# Edits to a minibinder against Defective in cullin neddylation protein

The target is Defective in cullin neddylation protein from Endopterygota.

Target sequence: MHTGPDGMEKFCDDIGVEPENVVMLVLAYKMGATQMGFFSRCEWLKGLTELECDSAAKMQSKLEYLKSILNDPNVFKSIYRYAYDFAKDSDQRSMDINTAKAMLQLLLGKHWPLYPHFAQFLDQSKYKVINKDQWCNILEFSRTINNELTNYDIDGAWPVMLDEFVEWLRLQRTCTSSTILS

Starting binder sequence: QSFMERFLDMTGQEAFLAFLELAEEIVDELFPGVSDDDRQDLVTIIVFYFMQRREYLRRRRRNQ

Predicted starting complex, target first:
């Protein structure tokens, strides 16, 4: 039972929200939640409170600080590696390709110009999963290899998947250039 | 049933995809006027909050 006055008070106690933080509960209700969705919205509101954000305005004011944390390369690498461990779970060894694409879009999509090409490569490839070595090297590739691929060393220590991506992308660009030039 | 309980029994991959969809809904409802860049940062933050909270609750459930 998660409705009625007693249910609401217990819910606030369970998530550690003061009753005076009703603005967040009104926002959850305004989002059209059912009884179960009503509690769903309140759980993420507790998450905003734990980020010291108990309103939309407070979240915006913290945005620049959070962006600066994400821009630290060592912090970002830790977050990036954590995402793989989360998705792998205890009973899996590898992340499936669809989850990997969604996670890569979230983490690298706005900062890695080649991500759309990499996603297309994965769609056309035989890869069904991404292992952790591939996952970690995708980040390093995104940070170190230029968009023209001129500094990619095929004899280096890159996983075969990234050798294949580079060859695939060079072929795509050669075919496009040949069409334009011819 | 608490909101998070349904995500504790999912695989990590299923939970991530569910959190992503939910985070986008939350950001679009609460921050409709932000730039696309800021929207993406907020979605990322909320997804990772839910991911960490799921792992915390799963650990607590195992230790009961």
């Amino acid at each position: 039972m998660h409705t009625g006055p007693d249910g609401m008070e217990k819910f606030c106690d369970d998530i550690g929200v003061e009753p005076e933080n009703v603005v967040m509960l009104v926002l959850a209700y305004k989002m059209g939640a059912t009884q179960m969705g009503f509690f769903s919205r309140c759980e993420w509101l507790k998450g905003l409170t734990e980020l010291e954000c108990d309103s939309a305005a407070k979240m915006q004011s913290k945005l620049e600080y959070l962006k600066s944390i994400l821009n630290d390369p060592n912090v970002f690498k830790s977050i990036y590696r954590y995402a793989y461990d989360f998705a792998k779970d205890s009973d899996q060894r590898s992340m499936d390709i669809n989850t990997a694409k969604a996670m890569l879009q979230l983490l690298l999509g706005k900062h890695w110009p080649l991500y759309p090409h990499f996603a297309q490569f994965l769609d056309q490839s035989k890869y069904k999963v991404i292992n952790k070595d591939q996952w970690c090297n995708i980040l390093e590739f995104s940070r170190t290899i230029n968009n023209e691929l001129t500094n990619y060393d095929i004899d280096g220590a890159w996983p075969v998947m990234l050798d294949e991506f580079v060859e695939w992308l060079r072929l795509q660009r050669t075919c496009t250039s040949s069409t334009i030039l011819s | 049933q608490s909101f998070m309980e349904r995500f504790l029994d999912m695989t990590g991959q299923e939970a991530f995809l569910a959190f992503l969809e939910l985070a986008e809904e939350i950001v679009d409802e609460l921050f409709p006027g932000v730039s696309d860049d800021d929207r993406q940062d907020l979605v990322t933050i909320i997804v990772f909050y839910f991911m960490q909270r799921r792992e915390y609750l799963r650990r607590r459930r195992r230790n009961q």

All structures and effects on binding described here are computed predictions, not laboratory measurements.

## 1. p.Gln1Leu and p.Tyr49Arg

In the starting binder, the first reference, neither N-terminal Gln1 nor Tyr49 in helix 3 holds a steady target contact. With both edits, predicted affinity falls sharply. Leu1 stays free, while Arg49 grazes target Leu48 and Leu51 in a shifted pose. Placing a charge beside these nonpolar residues may be costly, although the edits are not separated.

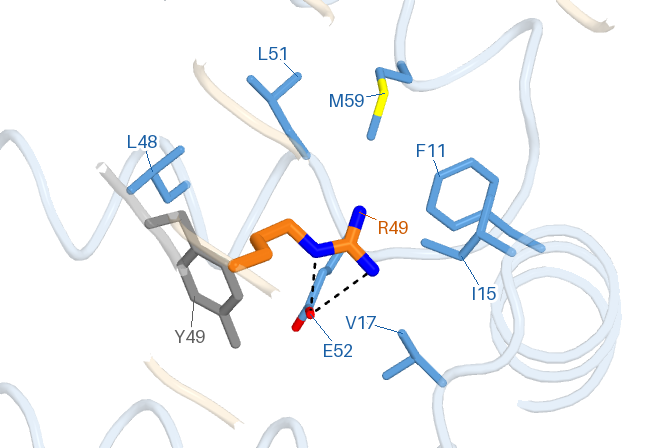
Binder p.Tyr49Arg near target Leu48, Leu51 and Glu52, with the old side chain gray, the new one orange and target residues blue. Here and below, any dashes link polar atoms that lie close in one sampled model; the text goes by what most predictions agree on, which may be fewer bonds.

## 2. p.Leu30Phe and p.Gln52Met

Binder Leu30 in helix 2 brushes target Leu48, and Gln52 in helix 3 rests against target Tyr82. The pair is predicted to strengthen binding and becomes the reference. The binder moves, bringing Phe30 against target Trp44 and Met52 against target Leu25. Better burial of nonpolar surface is a plausible reason, with either edit possibly responsible.

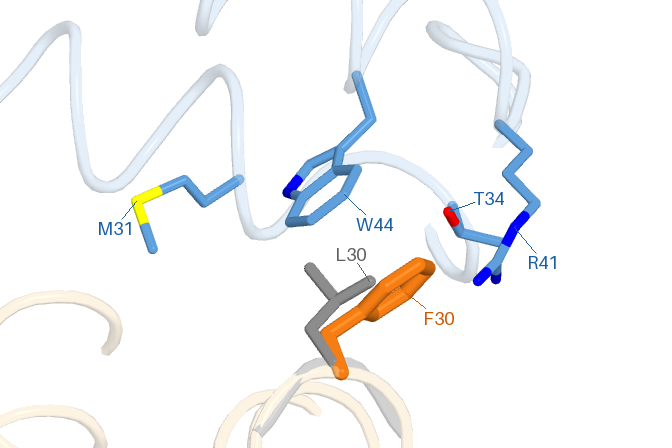
Binder p.Leu30Phe near target Met31, Arg41 and Trp44, with the old binder laid onto the new pose.

## 3. p.Gly12Pro and p.Arg53Tyr

The backbone of binder Gly12 in helix 2 hydrogen-bonds to target Asp89; Arg53 in helix 3 has no regular partner. The variant underperforms badly in silico and is dropped. Pro12 touches target Ala87 and Asp89 without that hydrogen bond, and Tyr53 stays free. Binder Gln13 loses target Ala87, Gln92 and Met95. Proline restricts the backbone and lacks an amide hydrogen, which may unsettle this patch.

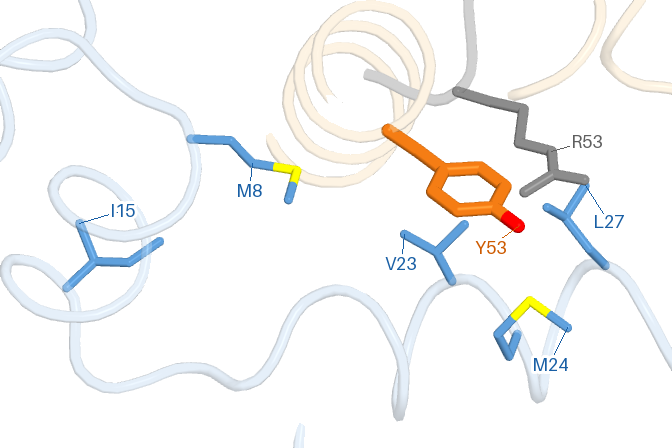
Binder p.Arg53Tyr with target Ile15, Val23 and Met24.

## 4. p.Phe30Leu and p.Arg54Leu

Binder Phe30 contacts target Trp44, while Arg54 in helix 3 lies against target Phe86 and forms a salt bridge with target Asp89. Predicted affinity is essentially unchanged, so the reference stays. Leu30 finds target Val26 and Leu45, and Leu54 keeps the contact with target Phe86. The salt bridge appears dispensable, though a new hydrogen bond from binder Arg53 to the backbone of target Ile15 could mask its loss.

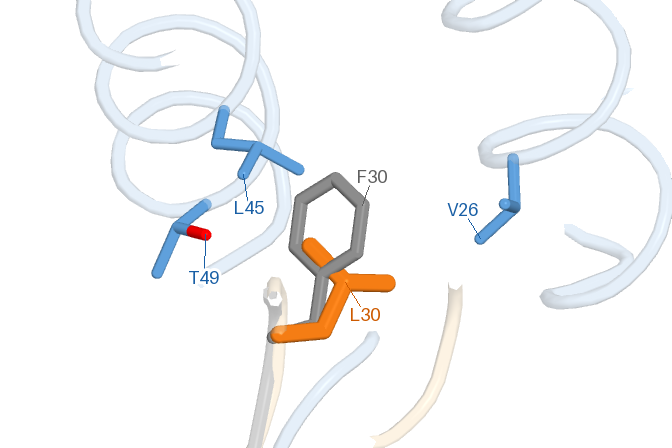
Binder p.Phe30Leu near target Val26, Leu45 and Thr49, with the old binder superposed on the new pose.

## 5. p.Gly12Asp and p.Gln13Ile

Binder Gly12 bonds through its backbone to target Asp89. Its neighbor Gln13 nestles among target Ala87, Met95, Asp96 and Thr99, hydrogen-bonding to target Gln92, Thr99 and the Asp96 backbone. These edits are expected to hurt severely and are not kept. The binder can no longer be placed reliably, so its new contacts are unknown. Isoleucine cannot supply glutamine's side-chain hydrogen bonds, and Asp12 might repel target Asp89.

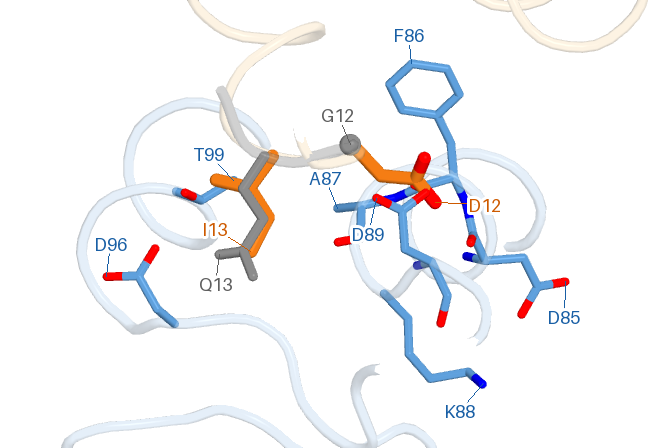
Binder p.Gly12Asp and p.Gln13Ile, laid onto the earlier pose, near target Ala87, Asp89, Asp96 and Thr99.

## 6. p.Phe3Leu and p.Ala15His

In the reference, binder Phe3 in helix 1 has no lasting contact, and Ala15 in helix 2 sits against target Phe86. The variant is expected to be a much weaker binder and is set aside. Leu3 reaches target Phe11 and His15 still meets target Phe86, but contacts with target Leu25, Leu63 and Met95 disappear. Histidine may be too bulky for the space alanine fills, displacing the binder.

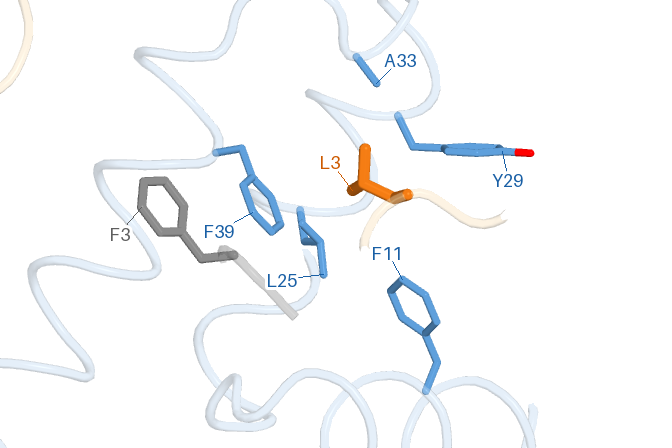
Binder p.Phe3Leu near target Phe11, Leu25 and Phe39, with the old binder laid onto the new pose.

## 7. p.Thr44Ile and p.Arg54Tyr

On binder helix 3, Thr44 touches target Leu106, and Arg54 engages target Phe86 and Asp89. Predicted affinity rises, and both edits are carried forward. Ile44 spans target Leu70 and Leu106, while Tyr54 retains target Phe86. Binder Glu55 gains a hydrogen bond to target Tyr82, and the salt bridges from binder positions 54 and 58 to target Asp89 are lost. Isoleucine probably suits the leucine-rich patch better than polar threonine, and tyrosine offers target Phe86 an aromatic partner, but their shares of the gain are unknown.

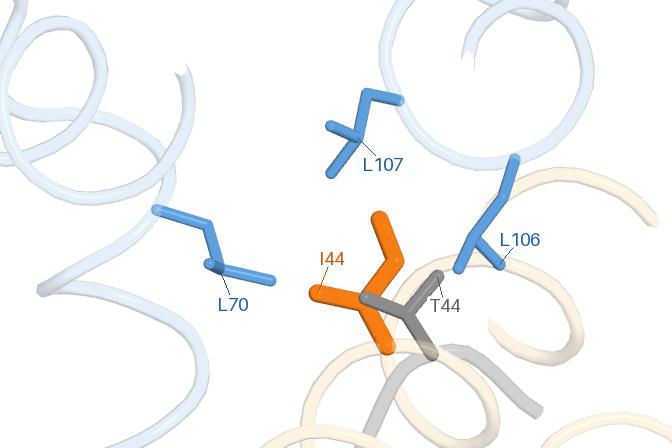
Binder p.Thr44Ile with target Leu70, Leu106 and Leu107.

## 8. p.Gln1Ser and p.Glu24Lys

Neither binder Gln1 nor Glu24 in helix 2 consistently touches the target. The variant performs about as well as the reference in silico and is not adopted. Ser1 and Lys24 also stay clear of the target, which probably explains why even a charge reversal is tolerated.

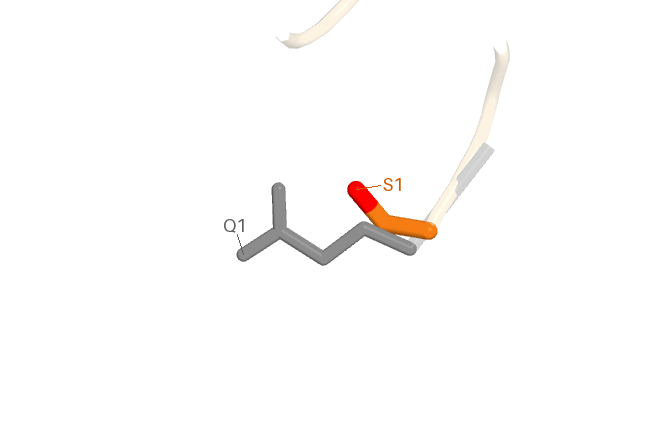
Binder p.Gln1Ser, with no target residue close enough to draw.

## 9. p.Phe30Leu and p.Gln40Glu

Binder Phe30 leans on target Trp44. Gln40 in helix 3 touches target Lys110 and hydrogen-bonds to the backbone of target Gln105 and Leu106. The edits are expected to make little difference, and the reference stands. Leu30 has no steady partner, and Glu40 keeps only target Lys110. Attraction to that lysine might offset the lost hydrogen bonds, although no salt bridge is seen.

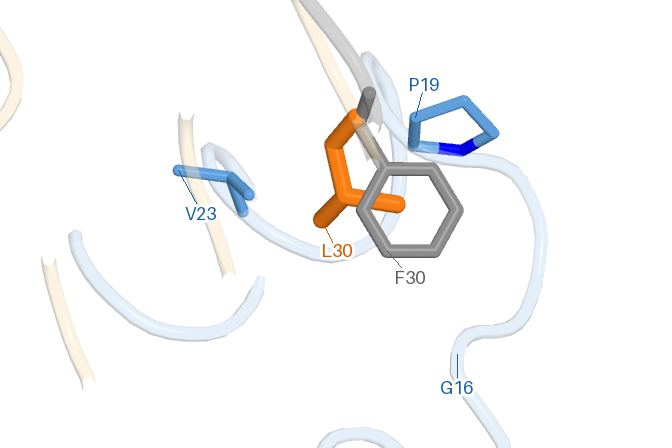
Binder p.Phe30Leu near target Gly16, Pro19 and Val23, with the old binder superposed on the new pose.

## 10. p.Phe3His and p.Phe31Ser

Binder Phe3 now lies against target Gln35 and Phe39, whereas loop residue Phe31 lacks a stable contact. Predicted binding stays about level, and neither edit is kept. Neither His3 nor Ser31 engages the target, and binder Met51 picks up target Ala83 as the pose adjusts. The two aromatic rings therefore seem to contribute little.

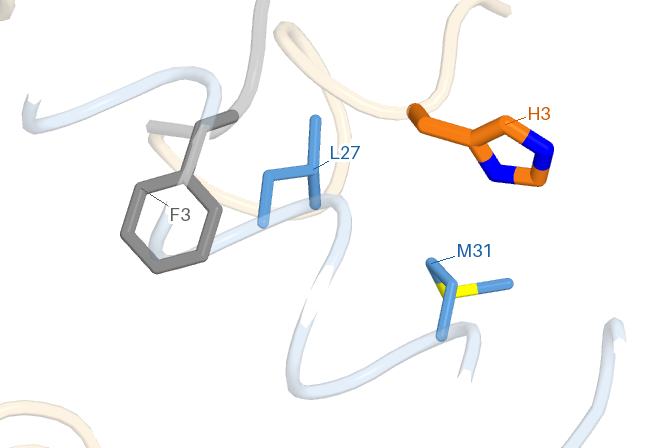
Binder p.Phe3His near target Leu27 and Met31, with the old binder laid onto the new pose.

## 11. p.Phe30Leu and p.Tyr49Ile

Binder Phe30 meets target Trp44, and Tyr49 now contacts target Met24, Leu25 and Ala28. Predicted affinity hardly moves, leaving the reference in place. Leu30 settles on target Leu48, and Ile49 on target Met31 and Trp44. These positions change partners readily, suggesting a loosely defined region that accepts different nonpolar side chains.

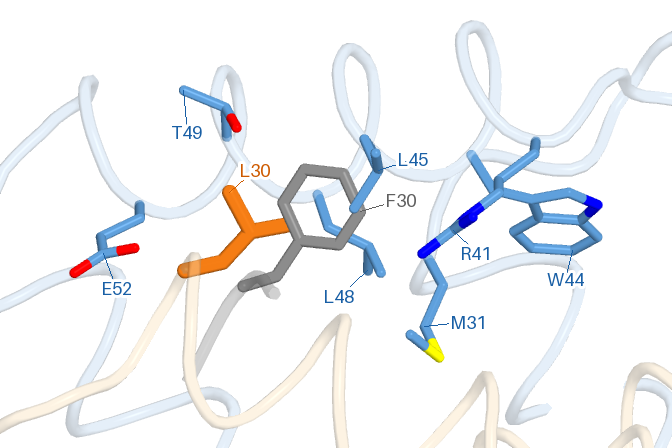
Binder p.Phe30Leu with target Met31, Trp44 and Leu48.

## 12. p.Gln40Ile and p.Ile44Tyr

Binder Gln40 bonds to the backbone of target Gln105 and Leu106 and touches target Lys110; Ile44 bridges target Leu70 and Leu106. The pair is predicted to weaken binding and is discarded. Ile40 keeps only target Lys110. Tyr44 extends to target Ile79 and Leu107, but binder Leu20 loses target Leu106 and binder Asp41 loses target Leu70. Because variant 9 tolerates losing the Gln40 hydrogen bonds, crowding by tyrosine is a reasonable, unproven explanation.

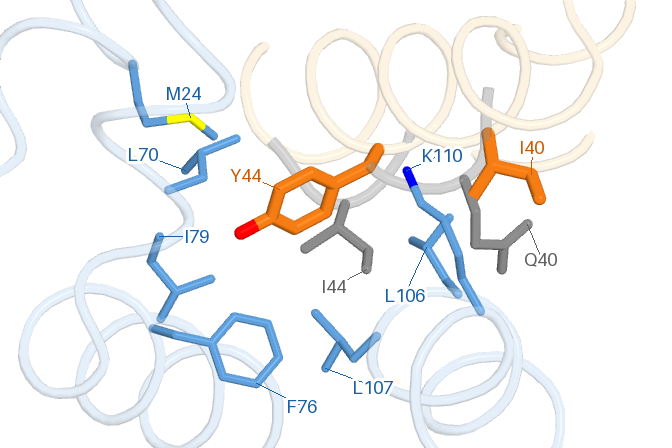
Binder p.Gln40Ile and p.Ile44Tyr with target Leu70, Ile79, Leu106, Leu107 and Lys110.

## 13. p.Gln13His and p.Met51Trp

Binder Gln13 hydrogen-bonds to target Thr99 and the backbone of target Ala87 and Asp96. Met51 in helix 3 fits against target Tyr82 and Phe86. Predicted affinity falls steeply, and the reference is retained. No dependable binding arrangement emerges. Histidine may fail to reproduce glutamine's bonding geometry, or rigid tryptophan may not fit where flexible methionine does.

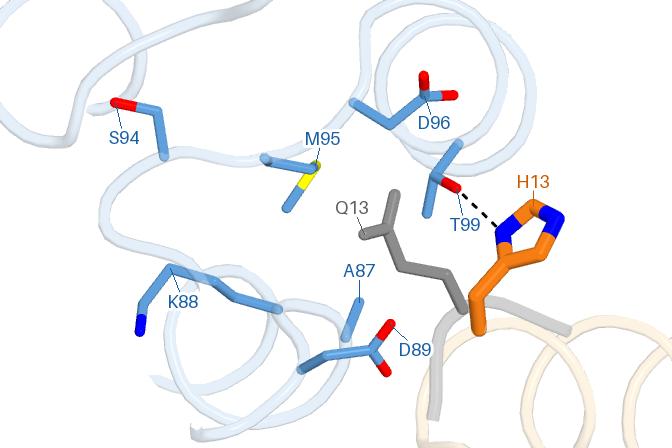
Binder p.Gln13His with target Ala87, Asp96 and Thr99.

## 14. p.Thr11Ser and p.Phe48Val

Binder loop residue Thr11 has no persistent contact, while Phe48 in helix 3 sits among target Ile79, Tyr82, Ala83 and Leu107. The variant outperforms the reference in silico and replaces it. Ser11 remains free, Val48 only skims target Ile79, and binder Gln13 and Phe16 shed some contacts. These losses do not explain the gain. A smaller side chain might let helix 3 settle more comfortably, but an effect of Ser11 cannot be excluded.

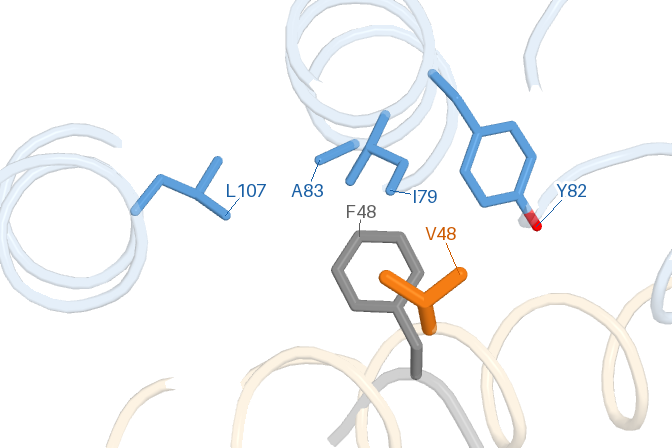
Binder p.Phe48Val with target Ile79, Tyr82, Ala83 and Leu107.

## 15. p.Phe31Glu and p.Asp41Asn

Binder Phe31 lightly brushes target Gln60, and Asp41 in helix 3 lies against target Lys67 and Leu70. The variant is expected to be a weaker binder and is not kept. Glu31 has no steady partner, and Asn41 retains only target Leu70. Removing a negative charge beside target Lys67 may cost electrostatic attraction, though Glu31 could also contribute.

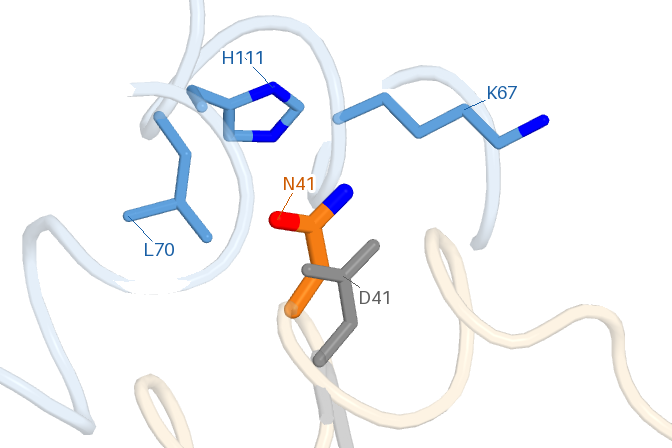
Binder p.Asp41Asn with target Lys67, Leu70 and His111.

## 16. p.Leu17Asn and p.Glu55Phe

Binder Leu17 in helix 2 makes marginal contact with target Thr99 and Ala102. Glu55 in helix 3 hydrogen-bonds to target Tyr82 and rests against it and target Phe86. The edits are predicted to weaken binding greatly and are dropped. The pose is too uncertain to assign contacts. Phenylalanine cannot make the side-chain hydrogen bond, and asparagine, a poor helix former, may destabilize helix 2.

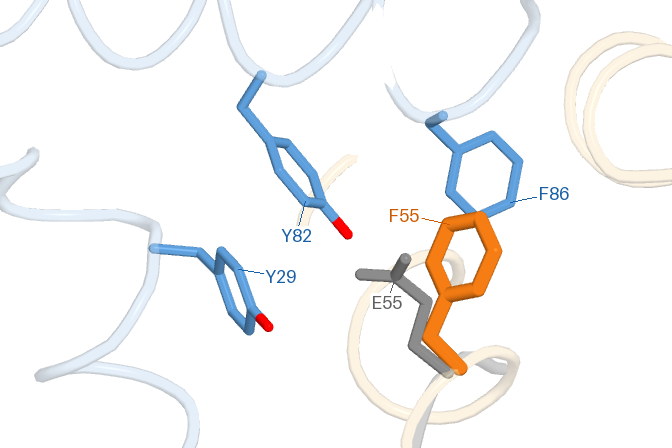
Binder p.Glu55Phe, laid onto the earlier pose, near target Tyr29, Tyr82 and Phe86.

## 17. p.Ile44Val and p.Glu55Leu

Binder Ile44 contacts target Leu70, Leu106 and Leu107, while Glu55 bonds to target Tyr82 and touches target Phe86. The variant underperforms by a wide margin in silico, so the reference holds. Val44 no longer reaches target Leu107. Leu55 still touches both aromatic rings but lacks the hydrogen bond. Together with variant 16, this suggests that position 55 needs a hydrogen-bonding side chain, although neither variant isolates it.

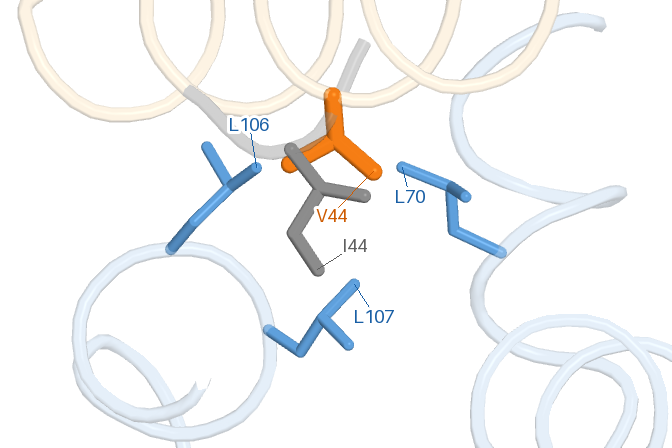
Binder p.Ile44Val with target Leu70, Leu106 and Leu107.

## The best design and what the predictions favor

Variant 14 is the best overall, with a confidently modelled interface and far stronger predicted binding than the start. It carries p.Thr11Ser, p.Leu30Phe, p.Thr44Ile, p.Phe48Val, p.Gln52Met and p.Arg54Tyr.

Final binder sequence: QSFMERFLDMSGQEAFLAFLELAEEIVDEFFPGVSDDDRQDLVIIIVVYFMMRYEYLRRRRRNQ

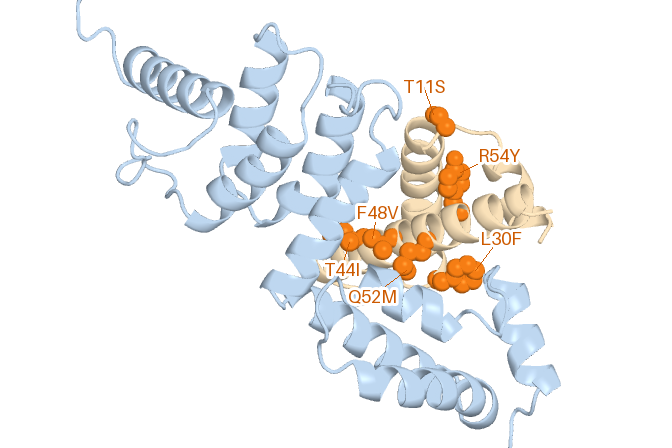
The final complex, with the target pale blue, the binder pale orange and side chains that differ from the start as orange spheres.

The predictions favor a mostly nonpolar face on binder helices 2 and 3. Binder Leu20, Val43, Ile44, Ile45 and Val47 cover the patch formed by target Leu66, Leu70, Leu106 and Leu107. Binder Ala15, Phe16, Met51, Met52 and Tyr54 gather around target Tyr82 and Phe86. Fit appears to matter more than bulk, with a small residue favored at binder position 15, isoleucine at 44, valine at 48 and methionine at 51.

The favored polar contacts are hydrogen bonds from binder Gln13 to target Thr99 and from binder Glu55 to target Tyr82, with acidic binder Asp38 and Asp41 beside target Lys67. Binder positions 24 and 30 appear permissive, and position 54 seems to need no salt bridge.

Since the edits come in pairs, these preferences remain inferences. Within that limit, the predictions favor keeping binder Gly12 and Gln13, and avoiding arginine at 49, large rings at 15, 44 or 51, and purely nonpolar side chains at 55.